The surface this nanobody covered had two neighbouring parts: a helix rich in basic and aromatic side chains, together with the loop leading into it, and a largely nonpolar stretch running out to the C-terminus. Both belong to the target, a CoA-binding protein from a Tissierellia bacterium.

Target sequence: MKELIEKALEKKKWAVVGASGNAERFGYKILKHLDRLGYEVYPVNPNYDQISTHKCYPTVGDIPGGVDVVNVVVNPKLSKAMLEEGDFSELSALWFQPGSFNDETIELAKQKNPNVIHGHCVLVEAPPNY

Starting nanobody (VHH): QVQLVESGGGLVQAGGSLRLSCAASGFTISEEIMYWYRQAPGKEREWVAAIADDGASIRYADSVKGRFTISRDNAKNTVYLQMNSLKPEDTAVYYCNVDKFSEDGPTKNYWGQGTQVTVSA

In silico complex, binder last:
């Protein structure tokens, strides 16, 4: 898992599934955190047209040119729905935040892509440089 | 008025232990990722440890892994850094840190004033 996390953090293009316009939600915190670290970040949430300065996309598949890493910040039911509706085979990693998965979610995710990260928080794994 | 106050620093011989505390006020740490950083004289500030809001996801810099333990007590609104097997190269000012996100302004980054840790050979 550590090697997969390190490789994922080297990638430039990220989607945040469950990005939010509410600064108290992790979907917002993760979006702004990755943006501040210099990642090319794309929020994904069908309820928003824009979050902060970023155009928001209804699905990962709607992101022009695709992404390298998908960070998932929705409940396990919505995580499963995302996995059933999309193609994730070309990603460098699928990264499920704490609270976004159960055993069924991870089993399905591994069928879509072998590079699954779970049980790790990106805010902890990629601390800010000061 | 967000405030972080570090304490527990001091002078200790190599191989010794210290426990640092970071008392937070003006916000509740229970929903925040909390960090420790340190800065030795003439060096750039470096990250030391991070702890997630639920206390389950924790990460350490390689230089301190196995020797330092970060923890949190949300009821006391306090973060701790237990430092064991201290080395002279651990000598630094230690800072507690939090990012506070805002929908209508820039993310604000808060630091304490720091607590000095000095490890003698």
């Amino acid at each position: 898992m550590k090697e997969l996390i390190e490789k994922a953090l080297e990638k430039k293009k990220w989607a945040v599934v469950g990005a939010s316009g509410n600064a108290e939600r992790f979907g917002y915190k993760i979006l702004k955190h990755l943006d501040r670290l210099g990642y090319e970040v794309y929020p994904v949430n069908p309820n928003y047209d824009q979050i902060s300065t970023h155009k928001c996309y209804p699905t990962v598949g709607d992101i022009p040119g695709g992404v390298d890493v998908v960070n998932v910040v929705v409940n396990p039911k919505l995580s499963k729905a995302m996995l059933e509706e999309g193609d994730f085979s070309e990603l460098s990693a699928l990264w499920f935040q704490p609270g976004s998965f159960n055993d069924e979610t991870i089993e399905l995710a591994k069928q879509k892509n072998p590079n699954v990260i779970h049980g790790h928080c990106v805010l902890v794994e990629a601390p800010p440089n000061y | 008025q967000v405030q972080l106050v570090e304490s527990g620093g001091g002078l200790v011989q190599a191989g010794g232990s210290l426990r640092l505390s970071c008392a937070a006020s003006g916000f509740t740490i229970s929903e925040e990722i909390m960090y420790w950083y340190r800065q030795a004289p003439g060096k750039e500030r470096e990250w030391v440890a991070a702890i997630a809001d639920d206390g389950a996801s924790i990460r350490y810099a390689d230089s301190v892994k196995g020797r330092f333990t970060i923890s949190r007590d949300n009821a006391k609104n306090t973060v701790y850094l237990q430092m064991n097997s201290l080395k002279p190269e651990d000598t630094a000012v230690y800072y507690c840190n939090v990012d506070k996100f805002s929908e209508d302004g820039p993310t604000k980054n808060y630091w304490g004033q720091g607590t000095q840790v000095t490890v003698s050979a």

All structures and binding outcomes here were predicted by computation, and none was measured. Residues are numbered sequentially along each chain, without an antibody numbering scheme. A script made each design by editing the running best, which at first was the starting nanobody.

## Design 1: Tyr35Phe + Arg59Trp

The binder's Tyr35, in CDR1, hydrogen-bonded to the backbone of target Leu123 and rested against Pro127 and Pro128. Arg59, in CDR2, lay across target Val124 and formed a salt bridge with Glu125. Judged against the running best, the variant's predicted hold was far looser.

No reliable pose emerged. Both edits removed polar groups that had partners on the target, so either could have been responsible.

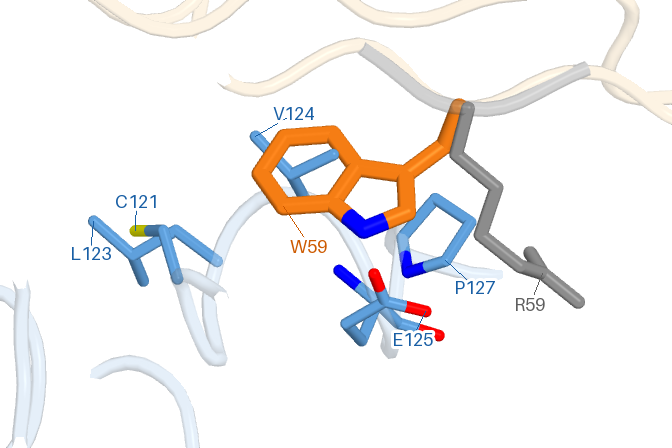
Arg59Trp laid onto the earlier pose near target Val124 and Glu125, with the old side chain gray, the new one orange and target residues blue. Throughout, dashed lines are the polar contacts of just the one model drawn; the description keeps to bonds found in a majority of the models.

## Design 2: Phe101Tyr

Phe101, in CDR3, sat against Tyr28, Lys29 and Lys32 on the target helix. Set against the running best, the variant's modelled binding was far superior, and the edit was kept.

Tyrosine touched the same residues. A hydroxyl may suit such polar surroundings, but the contacts did not explain so large a gain.

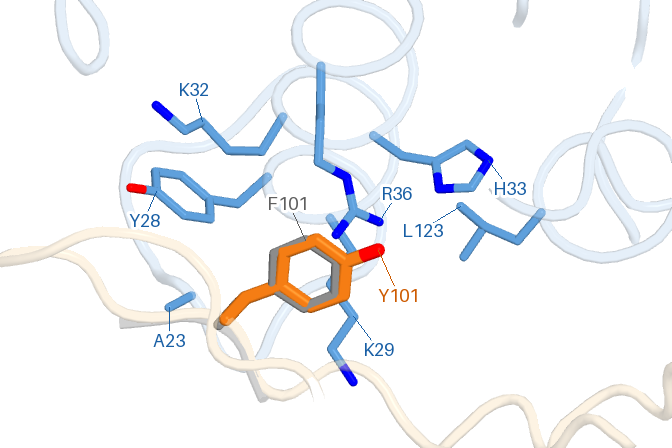
Phe101Tyr beside target Tyr28, Lys29 and Lys32.

## Design 3: Glu31Gly + Tyr101Phe

Glu31, in CDR1, used its backbone to hydrogen-bond to target Lys29, while Tyr101 lay on the helix. The pair left the nanobody a weaker predicted binder.

Glycine kept the backbone bond, and phenylalanine kept the helix contacts while adding target His33. Undoing the previous edit was a plausible cause, though glycine's flexibility could have contributed.

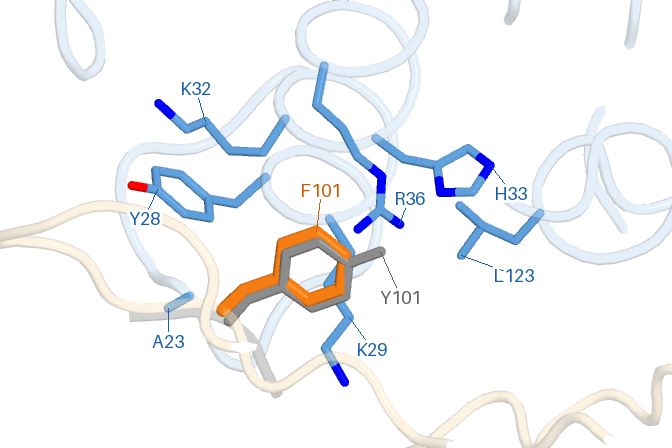
Tyr101Phe among target Tyr28, Lys29, Lys32 and His33.

## Design 4: Glu32Asp + Ser102Tyr

Glu32, in CDR1, formed a salt bridge with target Lys29, and the backbone of Ser102, in CDR3, bonded to target Tyr28. With these edits, the complex was predicted to form more readily, and both were carried forward.

The shorter aspartate only grazed Lys29 in this model, and Tyr102 retained the backbone bond. Neither observation accounted for the improvement, and neither edit was tested alone.

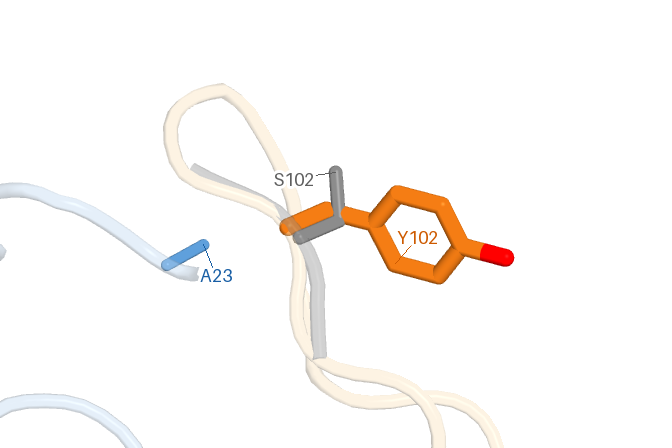
Ser102Tyr near target Ala23.

## Design 5: Tyr35Val + Tyr101Trp

Tyr35 held the target's Leu123 backbone and the two nearby prolines, and Tyr101 covered the helix. Shrinking the first and enlarging the second was expected to weaken binding greatly.

The variant could not be placed with confidence. Valine lacks both the reach and the hydroxyl of tyrosine, while tryptophan may have crowded the helix.

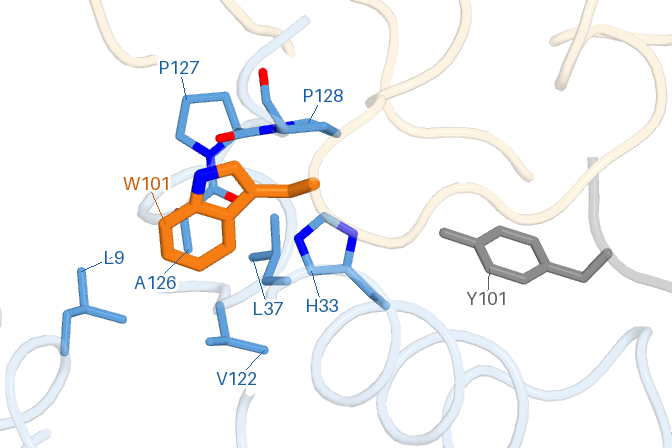
Tyr101Trp laid onto the earlier pose, with target His33, Pro127 and Pro128 among the residues drawn.

## Design 6: Ile33Val + Asp99Val

Ile33, in CDR1, touched target Phe26 and Leu123. Asp99, in CDR3, made a salt bridge with target Arg36 and a hydrogen bond to Tyr130. The prediction placed this variant above the running best, which it replaced.

Val33 settled against target Leu123 and Val124, while Val99 made little contact. Elsewhere, binder Asn97 gained a hydrogen bond and packing with target Tyr130, and binder Tyr101 reached target His33. These gains may have outweighed the lost salt bridge, though the credit belonged to the pair.

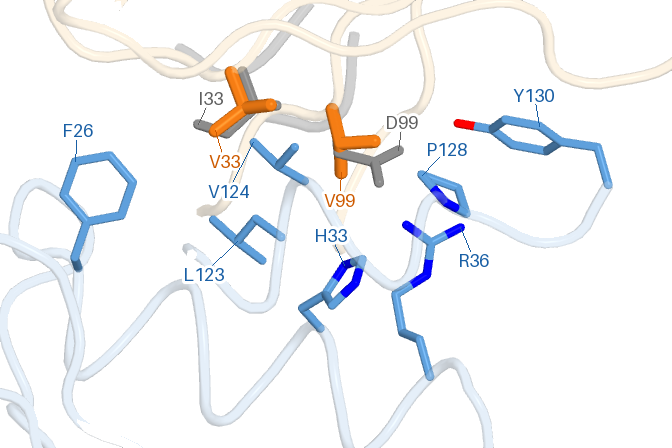
Ile33Val + Asp99Val with target Phe26, Arg36, Leu123, Val124 and Tyr130.

## Design 7: Thr107Gln + Asn109His

In CDR3, Thr107 leaned on target Arg36, and Asn109 hydrogen-bonded to target Arg36 and Tyr130. The variant's computed hold was neither firmer nor looser, so the running best stayed.

Glutamine still touched Arg36, and histidine preserved both hydrogen bonds while also resting against that arginine. The new side chains apparently did much the same job as the old.

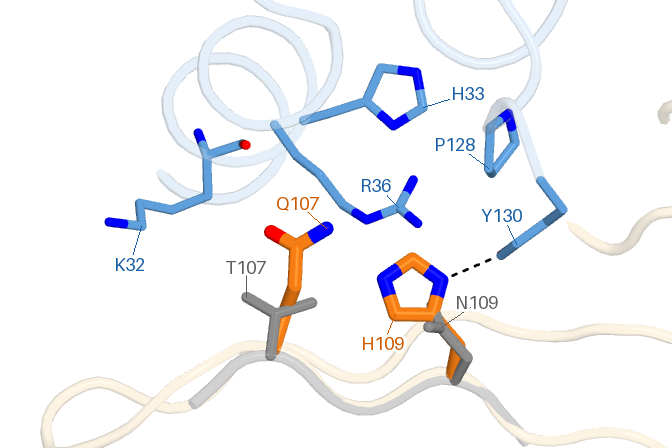
Thr107Gln + Asn109His near target Arg36 and Tyr130.

## Design 8: Val33Phe + Tyr101Leu

Val33 sat on target Leu123 and Val124, and Tyr101 spanned target Tyr28, Lys29, Lys32 and His33. Compared with the running best, predicted binding was far inferior.

Phenylalanine reached further, to target Phe26 and Cys121, but leucine lost Tyr28 and His33. Binder Asp32 lost the salt bridge to target Lys29 that it made in the running best, and binder Asp53 and Ser57 lost their respective contacts with Phe26 and the Cys121 backbone. The bulky ring may have displaced its neighbours, while leucine covered less of the helix.

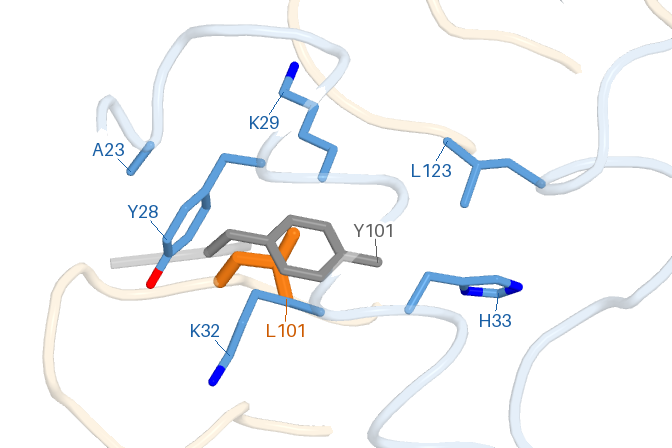
Tyr101Leu with target Tyr28, Lys29, Lys32 and His33.

## Design 9: Asn109Val

Asn109 lay against target Tyr130 and hydrogen-bonded to both it and Arg36. Valine left the nanobody an equally good binder in the prediction, and was not adopted.

Both bonds disappeared, but the contact with Tyr130 survived, and binder Tyr101 gained a hydrogen bond to target His33. Either the lost bonds were worth little or the new one compensated.

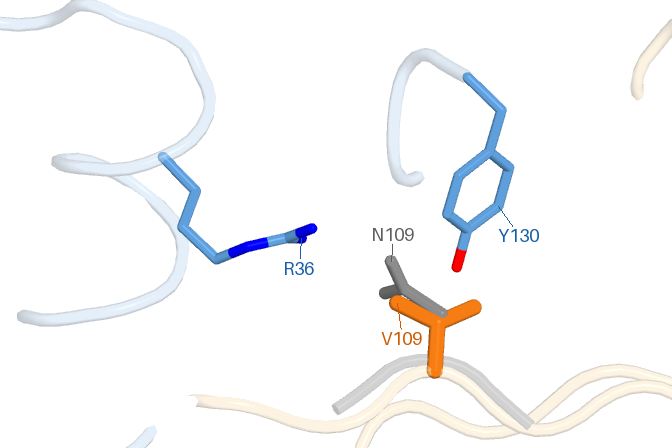
Asn109Val beside target Arg36 and Tyr130.

## Design 10: Tyr35Pro + Ser57Asp

Both original residues hydrogen-bonded to the target's backbone, Tyr35 at Leu123 and CDR2's Ser57 at Cys121. After the edits, the complex was expected to form far less readily.

There was no trustworthy pose to inspect. Proline removed the tyrosine's ring and could have distorted its strand, while aspartate may have been a poor partner for the backbone that serine had engaged.

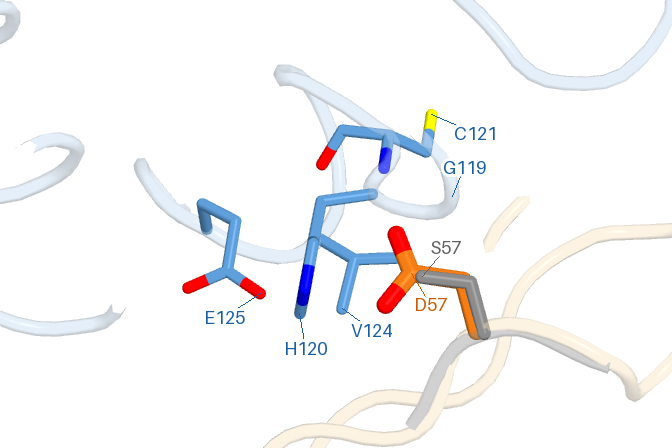
Ser57Asp laid onto the earlier pose near target His120, Cys121 and Glu125.

## Design 11: Ala52Leu + Thr107Val

Ala52, in CDR2, scarcely reached target Val124, and Thr107 rested on target Arg36. The edits were expected to leave binding about as it was, and neither was kept.

Leucine met target Phe26, Pro98 and Cys121, and valine touched target Lys32 and Arg36. However, binder Ser57 lost its bond to Cys121, and binder Tyr101 slipped off target His33. The gains and losses may have cancelled.

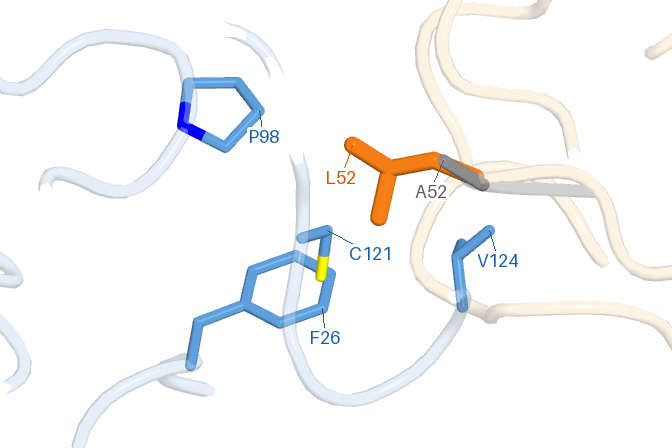
Ala52Leu among target Phe26, Pro98, Cys121 and Val124.

## Design 12: Ile58Leu + Tyr101Arg

Ile58, in CDR2, only brushed target Val124, whereas Tyr101 lay broadly across the helix. Computed binding put this variant below the running best.

Leu58 remained peripheral. Arg101 kept most of the helix contacts but lost target Lys29 and brought a positive charge close to target Arg36. Binder Tyr102, Glu103 and Thr107 also lost contacts, suggesting that repulsion had unsettled CDR3.

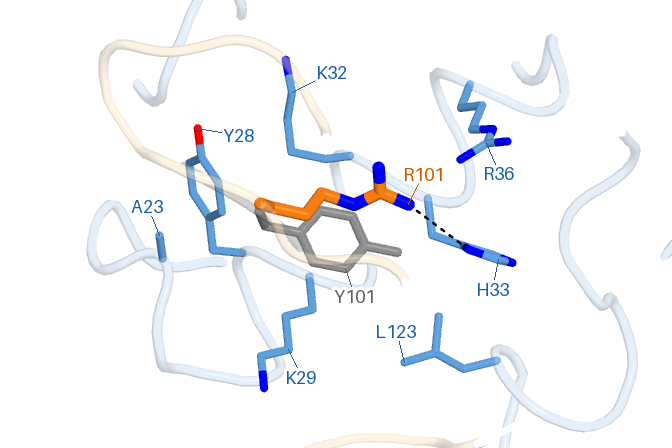
Tyr101Arg near target Tyr28, Lys32, His33 and Arg36.

## Design 13: Tyr101Phe

This edit removed only the hydroxyl from the ring touching target Tyr28, Lys29, Lys32 and His33. The modelled hold was about as firm as that of the running best, and tyrosine stayed.

Phenylalanine kept all those contacts, so the ring appeared sufficient here. The large advantage of tyrosine in Design 2 seemed to depend on the surrounding sequence, for reasons the contacts did not reveal.

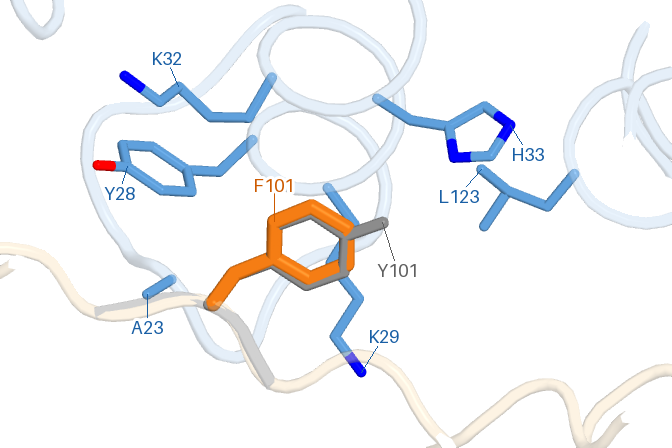
Tyr101Phe beside target Tyr28, Lys29, Lys32 and His33.

## Design 14: Glu103Asn + Thr107Pro

Glu103, in CDR3, touched target Asn22 and Ala23 and bonded to the latter's backbone. Thr107 lay against target Arg36. Set beside the running best, the variant was essentially indistinguishable in predicted binding, and was dropped.

Asparagine bonded to the backbones of target Gly21 and Ala23, and proline touched target Lys32 and Arg36, while binder Tyr101 lost target His33. A neutral polar side chain seemed adequate for this target loop.

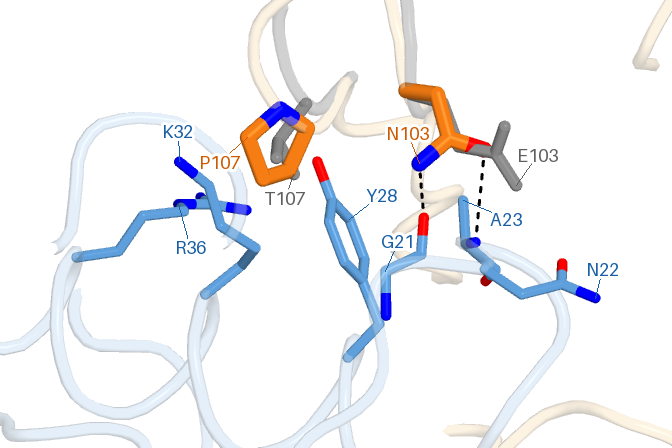
Glu103Asn + Thr107Pro with target Gly21, Ala23, Lys32 and Arg36.

## Design 15: Ser57Arg + Tyr101Arg

Ser57 bonded to the backbone of target Cys121, and Tyr101 faced the basic helix. Two arginines left the nanobody a much weaker predicted binder.

No dependable pose was found. The repulsion suspected in Design 12 may have recurred, and the larger loss hinted that a long, charged residue also fitted poorly at position 57.

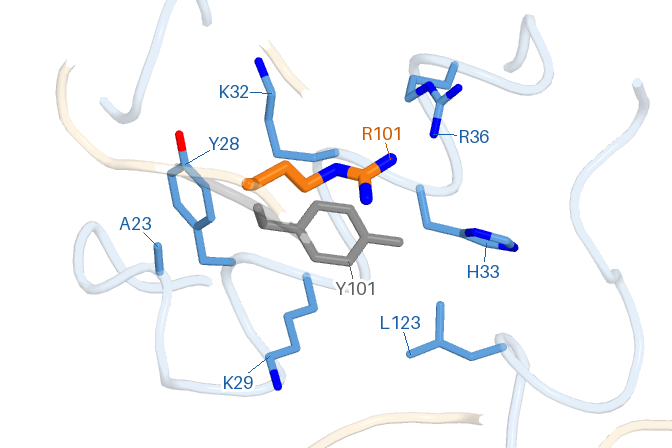
Tyr101Arg laid onto the earlier pose near target Lys29, Lys32 and Arg36.

## Design 16: Glu31Gly + Tyr101Phe

The edits of Design 3 returned on the newer running best, where Glu31 still bonded to target Lys29 and Tyr101 covered the helix. This time the complex was predicted to form about as readily, and the running best was unchanged.

Glycine preserved the backbone bond, which needs no side chain, and phenylalanine preserved the ring contacts. The intervening edits had apparently made this pair tolerable.

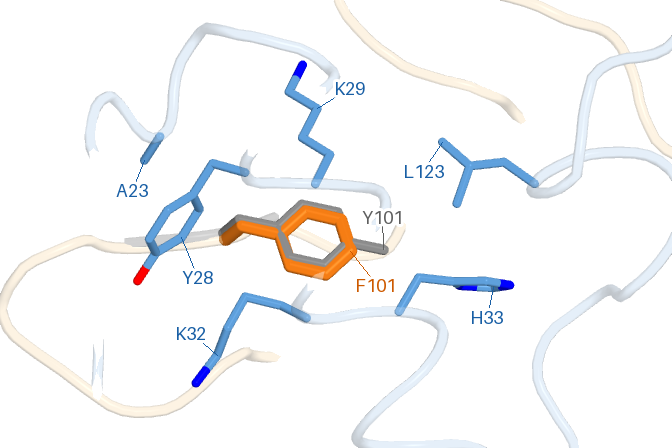
Tyr101Phe with target Tyr28, Lys29, Lys32 and His33.

## Design 17: Arg59Ile

Arg59 lay along target Val124 and Glu125, forming both a salt bridge with the glutamate and a hydrogen bond to its backbone. The prediction placed the isoleucine variant below the running best.

Isoleucine touched both residues but made neither polar interaction. Because the edit came alone, it suggested that nonpolar contact could not replace arginine's charged tip.

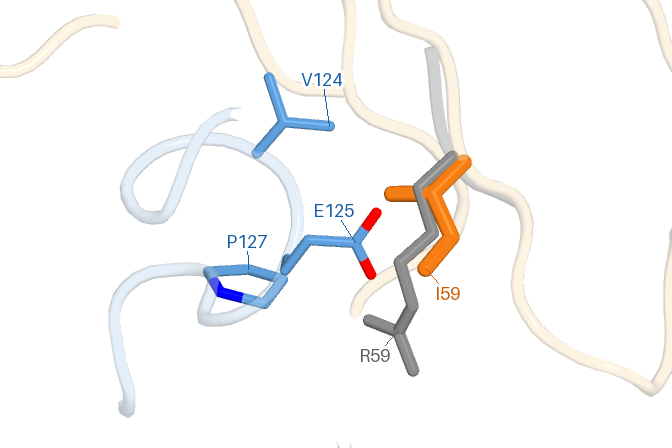
Arg59Ile beside target Val124, Glu125 and Pro127.

## The overall best

Design 6 finished on top, with far better predicted binding than the start and a confidently modelled interface. It carried Glu32Asp + Ile33Val + Asp99Val + Phe101Tyr + Ser102Tyr.

Final sequence: QVQLVESGGGLVQAGGSLRLSCAASGFTISEDVMYWYRQAPGKEREWVAAIADDGASIRYADSVKGRFTISRDNAKNTVYLQMNSLKPEDTAVYYCNVVKYYEDGPTKNYWGQGTQVTVSA

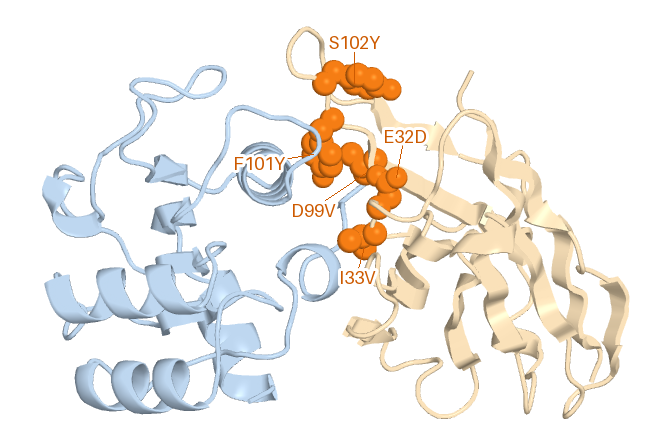
The whole final complex, with the target pale blue, the binder pale orange and the side chains that differ from the start as orange spheres.

## What this target wants

Along the target's C-terminal stretch, the predictions favored keeping binder Tyr35 against the Leu123 backbone and the prolines, Arg59 paired with target Glu125, and the small, polar Ser57 beside target Cys121. Every design that changed position 35 or 57 fared far worse, although each carried a second edit. Valines at binder positions 33 and 99 were favored as a pair, as were Asp32 and Tyr102. Binder Tyr37, Asn97, Asn109 and Trp111 surrounded the target's terminal Tyr130.

On the basic helix, the predictions favored a single aromatic ring at binder position 101. Tyrosine was the safer choice, with phenylalanine matching it only in the later sequence. Designs with tryptophan, leucine or arginine there all lost ground, again alongside other edits.

Binder positions 52, 103, 107 and 109 accepted substitutions without predicted gain, so extra contacts alone were a poor guide. The predictions argued for avoiding positive charge near target Arg36, bulk at binder positions 33 and 57, and any edit that strips the polar tip from Tyr35 or Arg59.